Nanobody mutations against a Saprospirales plasmid stabilization protein

A tyrosine on one of the target's helices is the landmark of this site, with the nanobody's CDR3 loop gathered around it. The target is a plasmid stabilization system protein from Saprospirales.

Target sequence: MAGKKVEWTANALAMVSDIYDYLEDQAGDDVASDYIDTLLEYGNSLDEKSEHFSFCRHPKLQEKGYRCAQFRKTYVVIYKENALKVSILAVIHVKRSPEIFGDI

Starting binder: QVQLVESGGGLVQAGGSLRLSCAASGYLDDVFLLGWYRQAPGKERELVAGIDVDGGTIYYADSVKGRFTISRDNAKNTVYLQMNSLKPEDTAVYYCAALALEVRPILYWGQGTQVTVSS

Computed backbone of the complex, before any changes:
């Protein structure tokens, strides 16, 4: 009936804010807000879908039990979950160098 | 690399119409927004109209809503801007543009086409 609580870490929110700032600078508030709202809705849908996505394939993320949900062709939403909640840890470009994954 | 070639600008009387065309080519996989920006002398460029190429959402600047229509021919990767009821304040260089969400986000632009609206 009720989905899990979805929490966004400060790190994940900072990454979303960076995406917003770039889009707003290049294409204005309407474009940026719409994209970010869609991304936030996608992440928040993990309240019901948290067990539907695979564990991340990168070894450092996989050993931590993190799951990866791809948003469109552009970003991956990296999260962990348990019976009570979903914690969104990062929002990272799909082509970003994997060396940053160790810091999540 | 994205290449953008625009055409269709010119001089028109107030109240008239023009249709701009832009052919996009090259590596388009990372393009999020395809559309038109304009820049009047001494002003910053502004988004006039754009299409989210994945979701299909269309955006217009408030100053052109109801007068301009953006459309896309997906088979040719071509974007059109139909400009009706033109006003002198629409005078600017119009650029076809592609906003790519690569790891380092990049805005690509064409050479620009002048639109001049006389009283």

All structures and outcomes here are computed predictions, not laboratory measurements. Numbering runs sequentially along each chain, with no antibody scheme, making that tyrosine target Y22. Mutations always belong to the binder, and each mutant is made from and compared with the incumbent, the best design so far.

1. With F32V, is the binder predicted to become less sticky toward the target? Result: Yes, much less sticky. In CDR1, binder F32 rests against target L23, V31 and Y35, whereas the mutant has no reliable modelled placement. Valine may be too short to fill this hydrophobic patch, a loss the starting interface apparently cannot absorb.

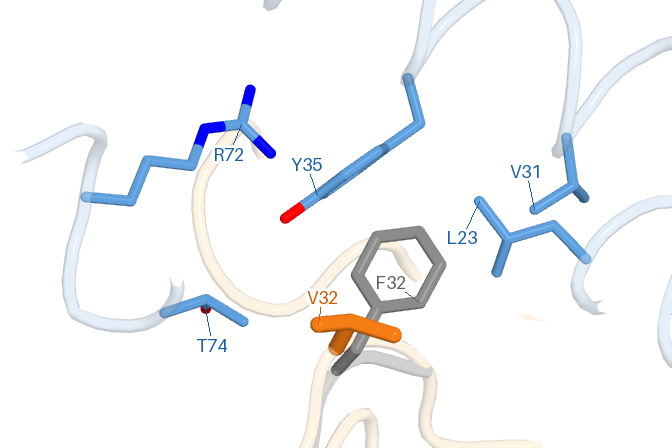
F32V, with the old side chain gray, the new one orange, and target L23, V31, Y35, R72 and T74 blue. Dashes in these pictures mark polar contacts in a single prediction; the discussion ignores those that don't recur across predictions.

2. If the binder carried E102F, would its predicted binding get stronger? Result: No, it would weaken sharply. Binder E102 in CDR3 only grazes target H93. Phenylalanine brings a backbone hydrogen bond to that histidine, but binder V103 stops packing against it, suggesting that the bulky ring disturbs the loop's fit.

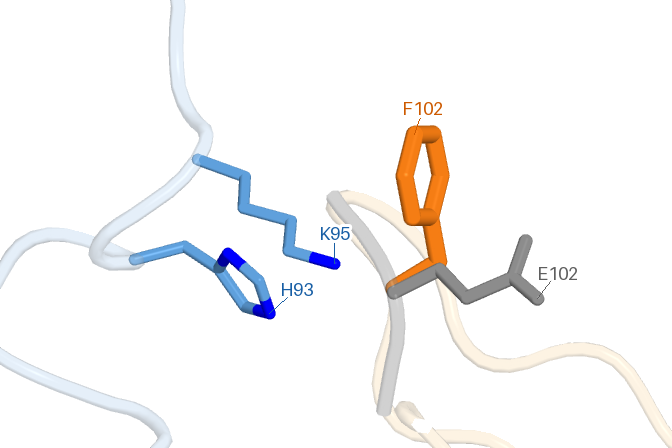
E102F beside target H93 and K95.

3. Is predicted binding gained or reduced with D30N/F32L/Y59H/P105I? Result: Greatly reduced. The mutations neutralize binder D30, which pairs with target K95, and replace rings that lie against target Y35, D34 and Y22, respectively. No dependable complex emerges, and no single mutation can be blamed.

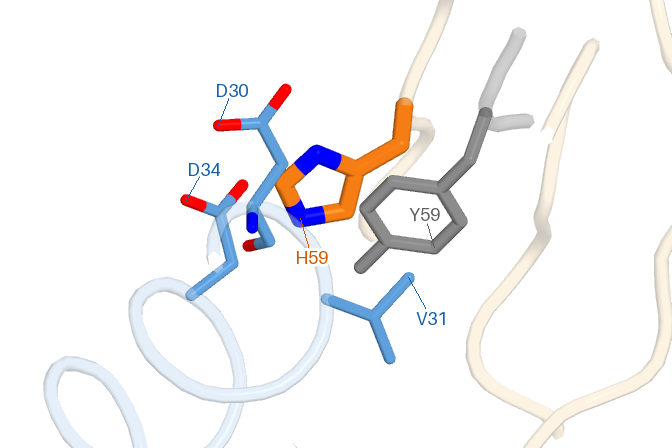
Y59H beside target D30, V31 and D34.

4. Does F32I/Y59Q/L99W/I106F make the modelled binder less sticky? Result: Yes, far less. Binder positions 32 and 59 lose their aromatic rings near target V31, while 99 and 106 gain bulk near target Y22. Gaps and crowding are both plausible, but the mutant's placement is too uncertain to tell.

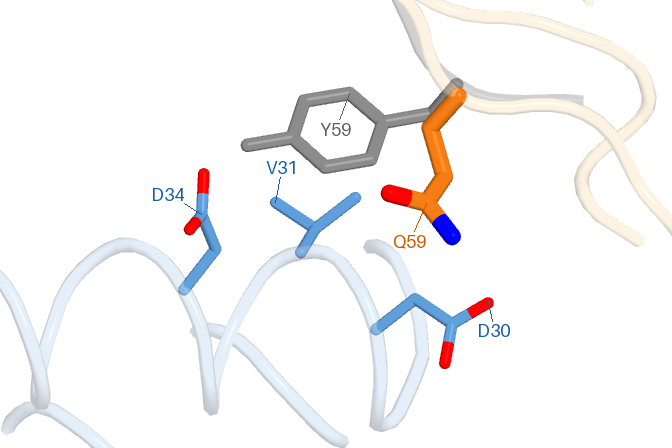
Y59Q overlaid on the earlier design's pose, with target D30, V31 and D34.

5. Would V103Y/P105S strengthen predicted binding? Result: No, it would weaken instead. Binder V103 lies against target H93, K95 and R96. Tyrosine adds hydrogen bonds to H93 and R96 but keeps only the R96 packing, while serine at 105 retains little of proline's contact with target Y22. The new bonds seem not to repay the lost fit.

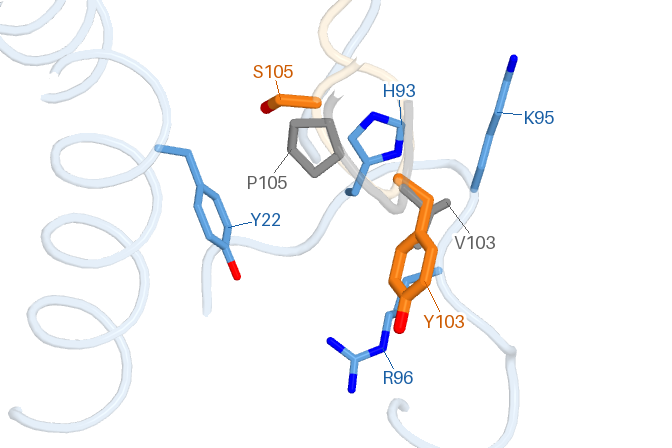
V103Y/P105S with target Y22, H93, K95 and R96.

6. Does computed binding rise or fall with I106V? Result: It rises, and this mutant becomes the incumbent. The CDR3 residue hydrogen-bonds to target Y22 through its backbone both before and after losing a methyl group, so the contacts do not explain the gain.

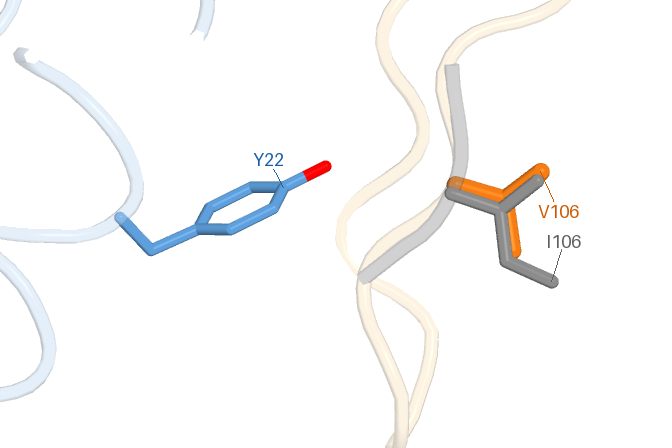
I106V beside target Y22.

7. With L33Y, is the binder expected to be less sticky? Result: Yes, by a wide margin. Binder L33 in CDR1 sits against target V31, and the tyrosine mutant cannot be placed with confidence. A larger, stiffer side chain may not fit without displacing the binder.

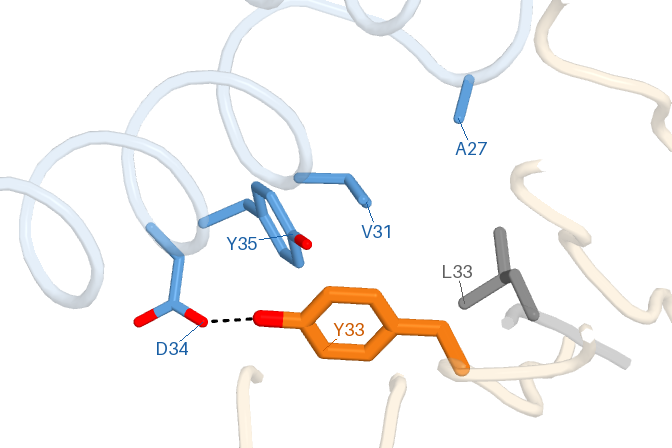
L33Y among target A27, V31, D34 and Y35.

8. If the binder carried F32V alongside I106V, would predicted binding get stronger? Result: No, it would again weaken greatly. The ring spanning target L23, V31 and Y35 is removed, and no convincing arrangement remains. I106V evidently does not compensate.

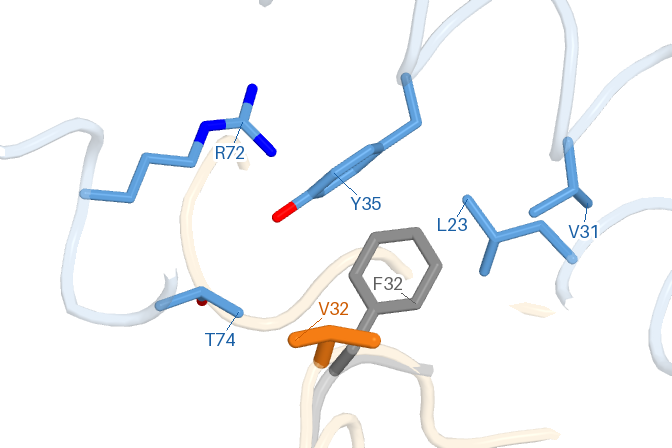
F32V facing target L23, V31 and Y35.

9. Is modelled binding gained or reduced with D52N/Y59V? Result: Heavily reduced. In CDR2, binder D52 forms a salt bridge with target R72, while binder Y59 covers target D30, V31 and D34. Losing the charge, the ring or both could explain why the mutant finds no trustworthy position.

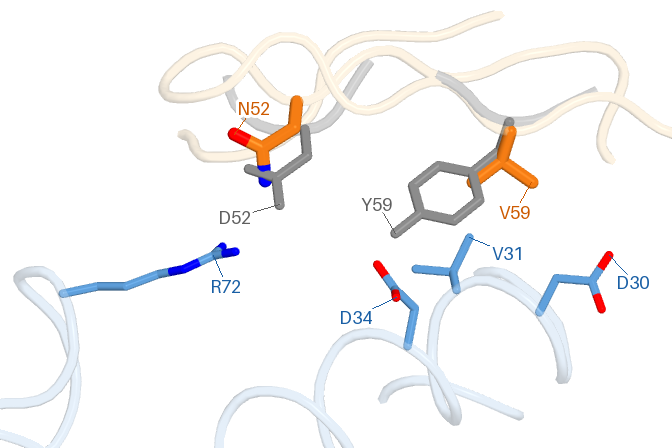
D52N/Y59V overlaid on the earlier design's pose, with target D30, V31, D34 and R72.

10. Is the T57R mutant predicted to be less sticky? Result: No, it becomes stickier and takes over as incumbent. Binder T57 in CDR2 scarcely reaches target D34, whereas arginine packs against it and forms a salt bridge. Length and positive charge probably both suit this acidic spot on the helix.

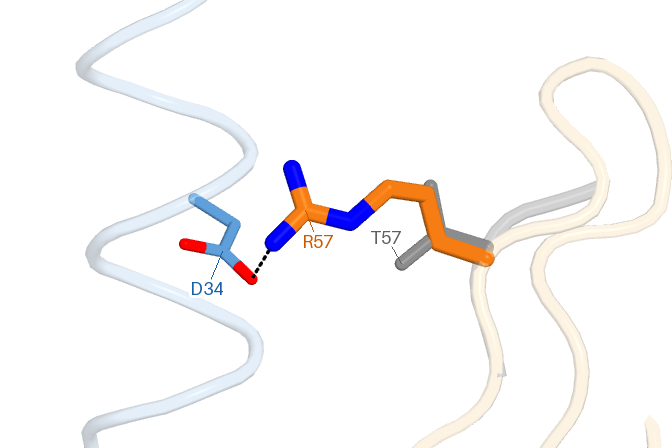
T57R beside target D34.

11. Would Y27H/Y59I/A100Y/V103I make computed binding stronger? Result: No, weaker. Binder H27 loses tyrosine's hydrogen bond to target K95, and I59 gives up both the bond to target D34 and packing against target D30. Binder I103 keeps valine's partners, and position 100 still makes no lasting contact. Framework contacts rearrange and binder F32 leaves target L23 and V31, so the cost may be spread widely.

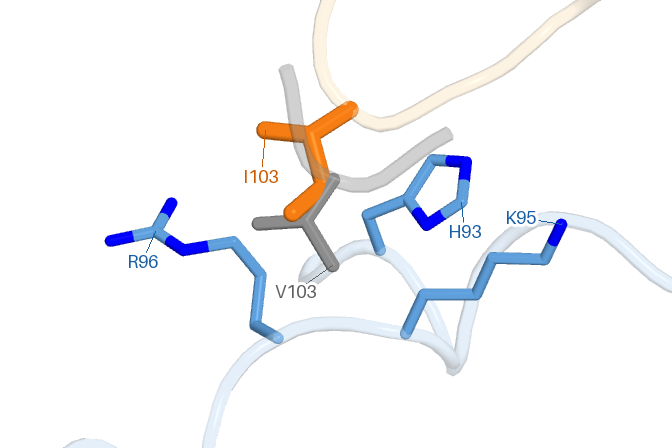
V103I with target H93, K95 and R96.

12. Is predicted binding gained or reduced with D54W? Result: Reduced. In the incumbent, D54 of CDR2 forms a salt bridge with target K73. Tryptophan instead leans on target R72 and K73, while binder D29 loses its backbone bond to K73 and binder L47 leaves target A27. This basic loop appears to prefer negative charge to bulk.

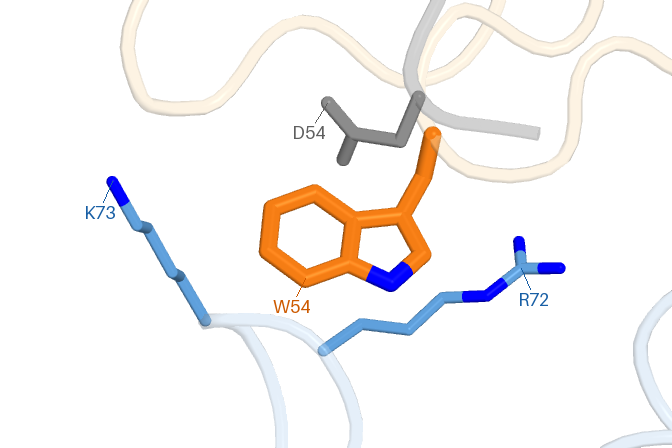
D54W beside target R72 and K73.

13. With Y59F/L99I, does the modelled binder become less sticky? Result: No, stickier, and both mutations enter the incumbent. Binder F59 still covers target D30, V31 and D34 without tyrosine's hydrogen bond, and I99 only brushes target Q26, where leucine packed. Binder L107 gains a backbone bond to target Y22, but binder D52 approaches the like-charged target D34. These mixed changes leave the improvement unexplained.

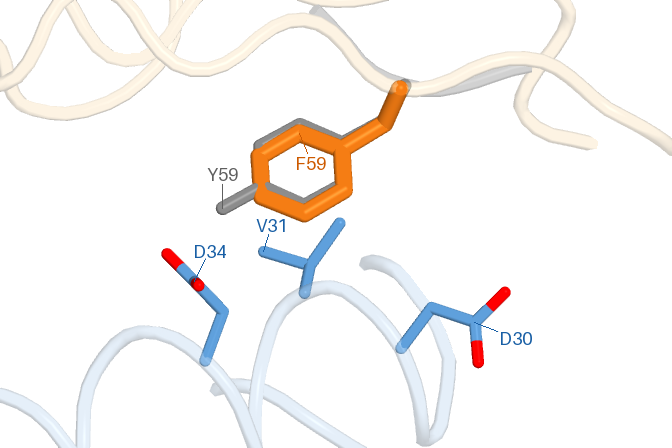
Y59F against target D30, V31 and D34.

14. If the binder carried E102G, would predicted binding strengthen? Result: No, it would stay about the same, and the incumbent stands. Either residue merely skims target H93, so the glutamate side chain seems dispensable. Elsewhere, binder L101 trades target T74 for Y22, and binder D29 regains its bond to target K73.

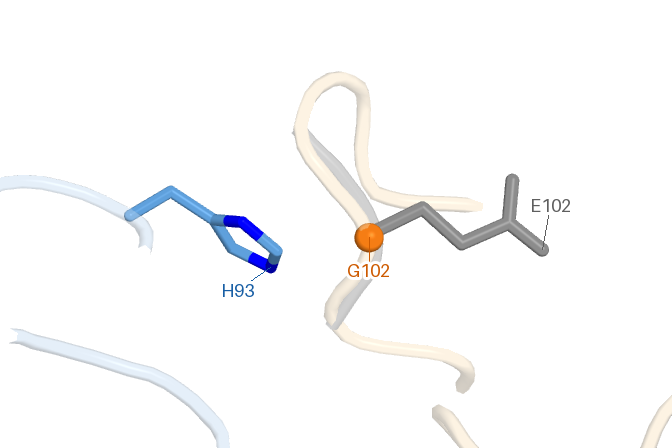
E102G beside target H93.

15. Does computed binding rise or fall with L33Y/P105V? Result: It falls steeply. Binder Y33 still meets target V31, and V105 keeps target Y22 while adding a backbone bond to it and reaching Q26. However, the binder shifts, gaining a salt bridge to target R72 but losing packing on target L23 and hydrogen bonds to target K95 and the Q26 backbone. That displacement may be the cost.

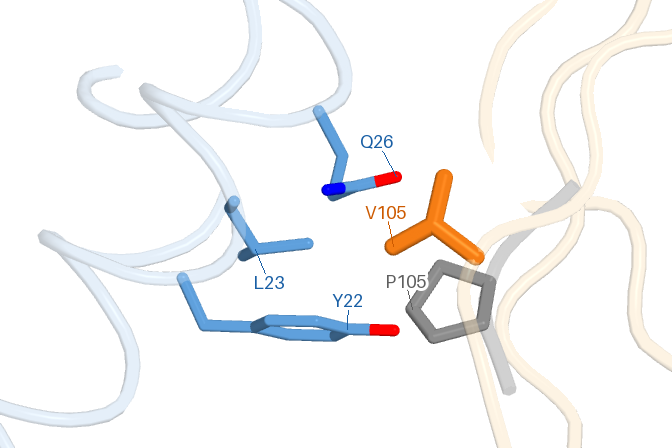
P105V with target Y22, L23 and Q26, the old binder overlaid on the new pose.

16. Is F32V/G55D/F59Y/L107T expected to make the binder less sticky? Result: No, it becomes stickier, and the whole set is carried forward. Binder D55 forms a salt bridge with target R72, as D54 now does too. Binder Y59 recovers its hydrogen bond to target D34, and T107 adds hydrogen bonds to target Y22 and Q26, where binder I99 now packs. Binder V32 retains only target Y35. These gains may offset the missing ring, though no mutation can be credited alone.

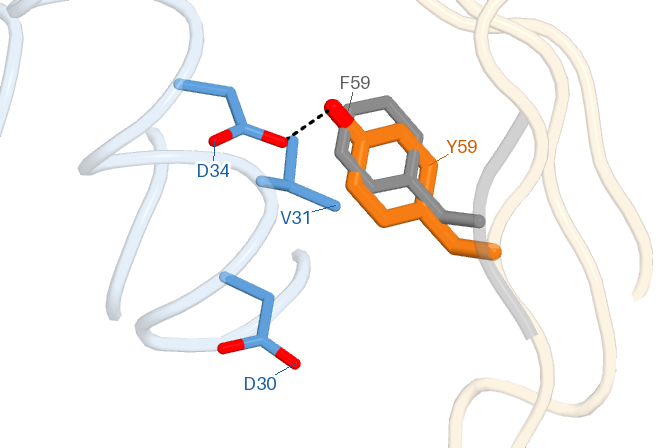
F59Y against target D30, V31 and D34.

17. Would P105G give stronger predicted binding? Result: No, much weaker. Binder P105 rests on target Y22, which glycine hardly touches. Neighbouring contacts with Y22 reshuffle, and binder V103 comes away from target H93. Proline probably supplies both a packing surface and a restraint on CDR3's shape.

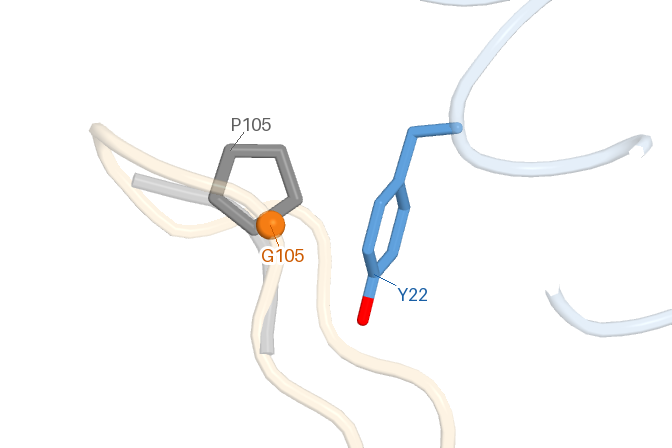
P105G beside target Y22.

18. Is modelled binding gained or reduced with L33V/R57H/L101Y/T107Q? Result: Severely reduced. Binder L101 nestles among target L23, Y35 and Y75, where tyrosine may be too large. The arginine paired with target D34 and the threonine bonded to target Y22 and Q26 also go, along with the lightly engaged binder L33. Without a credible complex, the causes cannot be separated.

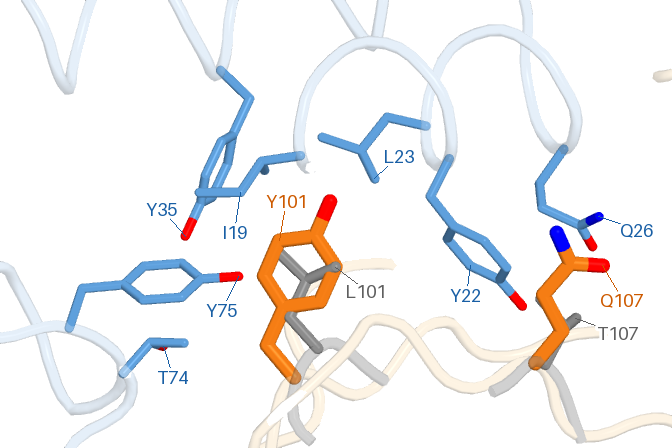
L101Y/T107Q overlaid on the earlier design's pose, near target Y22, L23, Q26, Y35 and Y75.

19. With R57H/V103S, is the binder predicted to be less sticky? Result: Yes, far less. Histidine, shorter than arginine and mostly neutral, loses the salt bridge to target D34. Serine makes only glancing contact with target H93, K95 and R96, where valine packed, and binder I99 leaves target Q26. Either mutation could contribute.

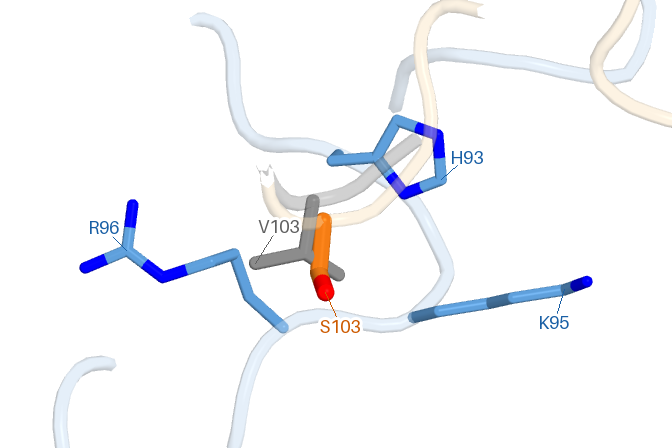
V103S with target H93, K95 and R96.

The best design overall is mutant 16, which differs from the start by F32V/G55D/T57R/L99I/I106V/L107T. It is predicted to bind far better than the starting nanobody, through a confidently modelled interface.

Final binder: QVQLVESGGGLVQAGGSLRLSCAASGYLDDVVLLGWYRQAPGKERELVAGIDVDDGRIYYADSVKGRFTISRDNAKNTVYLQMNSLKPEDTAVYYCAAIALEVRPVTYWGQGTQVTVSS

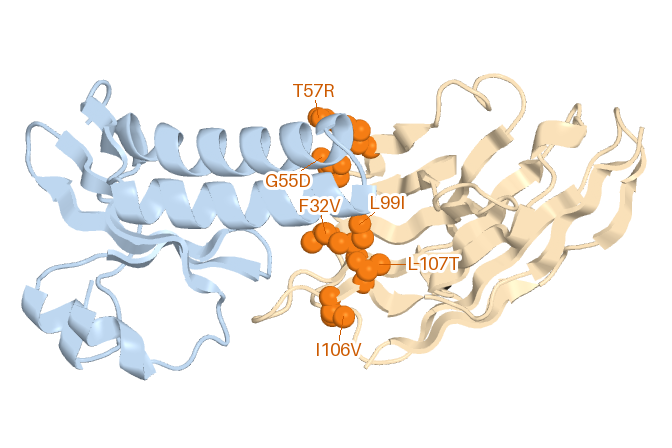
The whole final complex, target pale blue and binder pale orange, with side chains that differ from the start as orange spheres.

What does this target want from a binder? In CDR2, the predictions favor matched charges: arginine at 57 for target D34, and aspartates at 52, 54 and 55 for the loop bearing target R72. They also favor tyrosine or phenylalanine at binder 59, lying along target D30, V31 and D34. In CDR1, every incumbent keeps binder Y27 and D30, the polar partners of target K95.

In CDR3, they favor compact hydrophobic side chains: L101 among target L23, Y35 and Y75, V103 against target H93, K95 and R96, and I99 and P105 against target Y22. Valine is preferred to isoleucine at 106, and threonine at 107 offers hydrogen bonds to target Y22 and Q26, although its effect is never isolated.

The predictions disfavor tyrosine at binder 33, tryptophan at 54 and phenylalanine at 102, and every mutant that replaces P105 fares worse. Shrinking binder F32 is best avoided on its own, since valine there is tolerated only alongside mutations that add contacts elsewhere.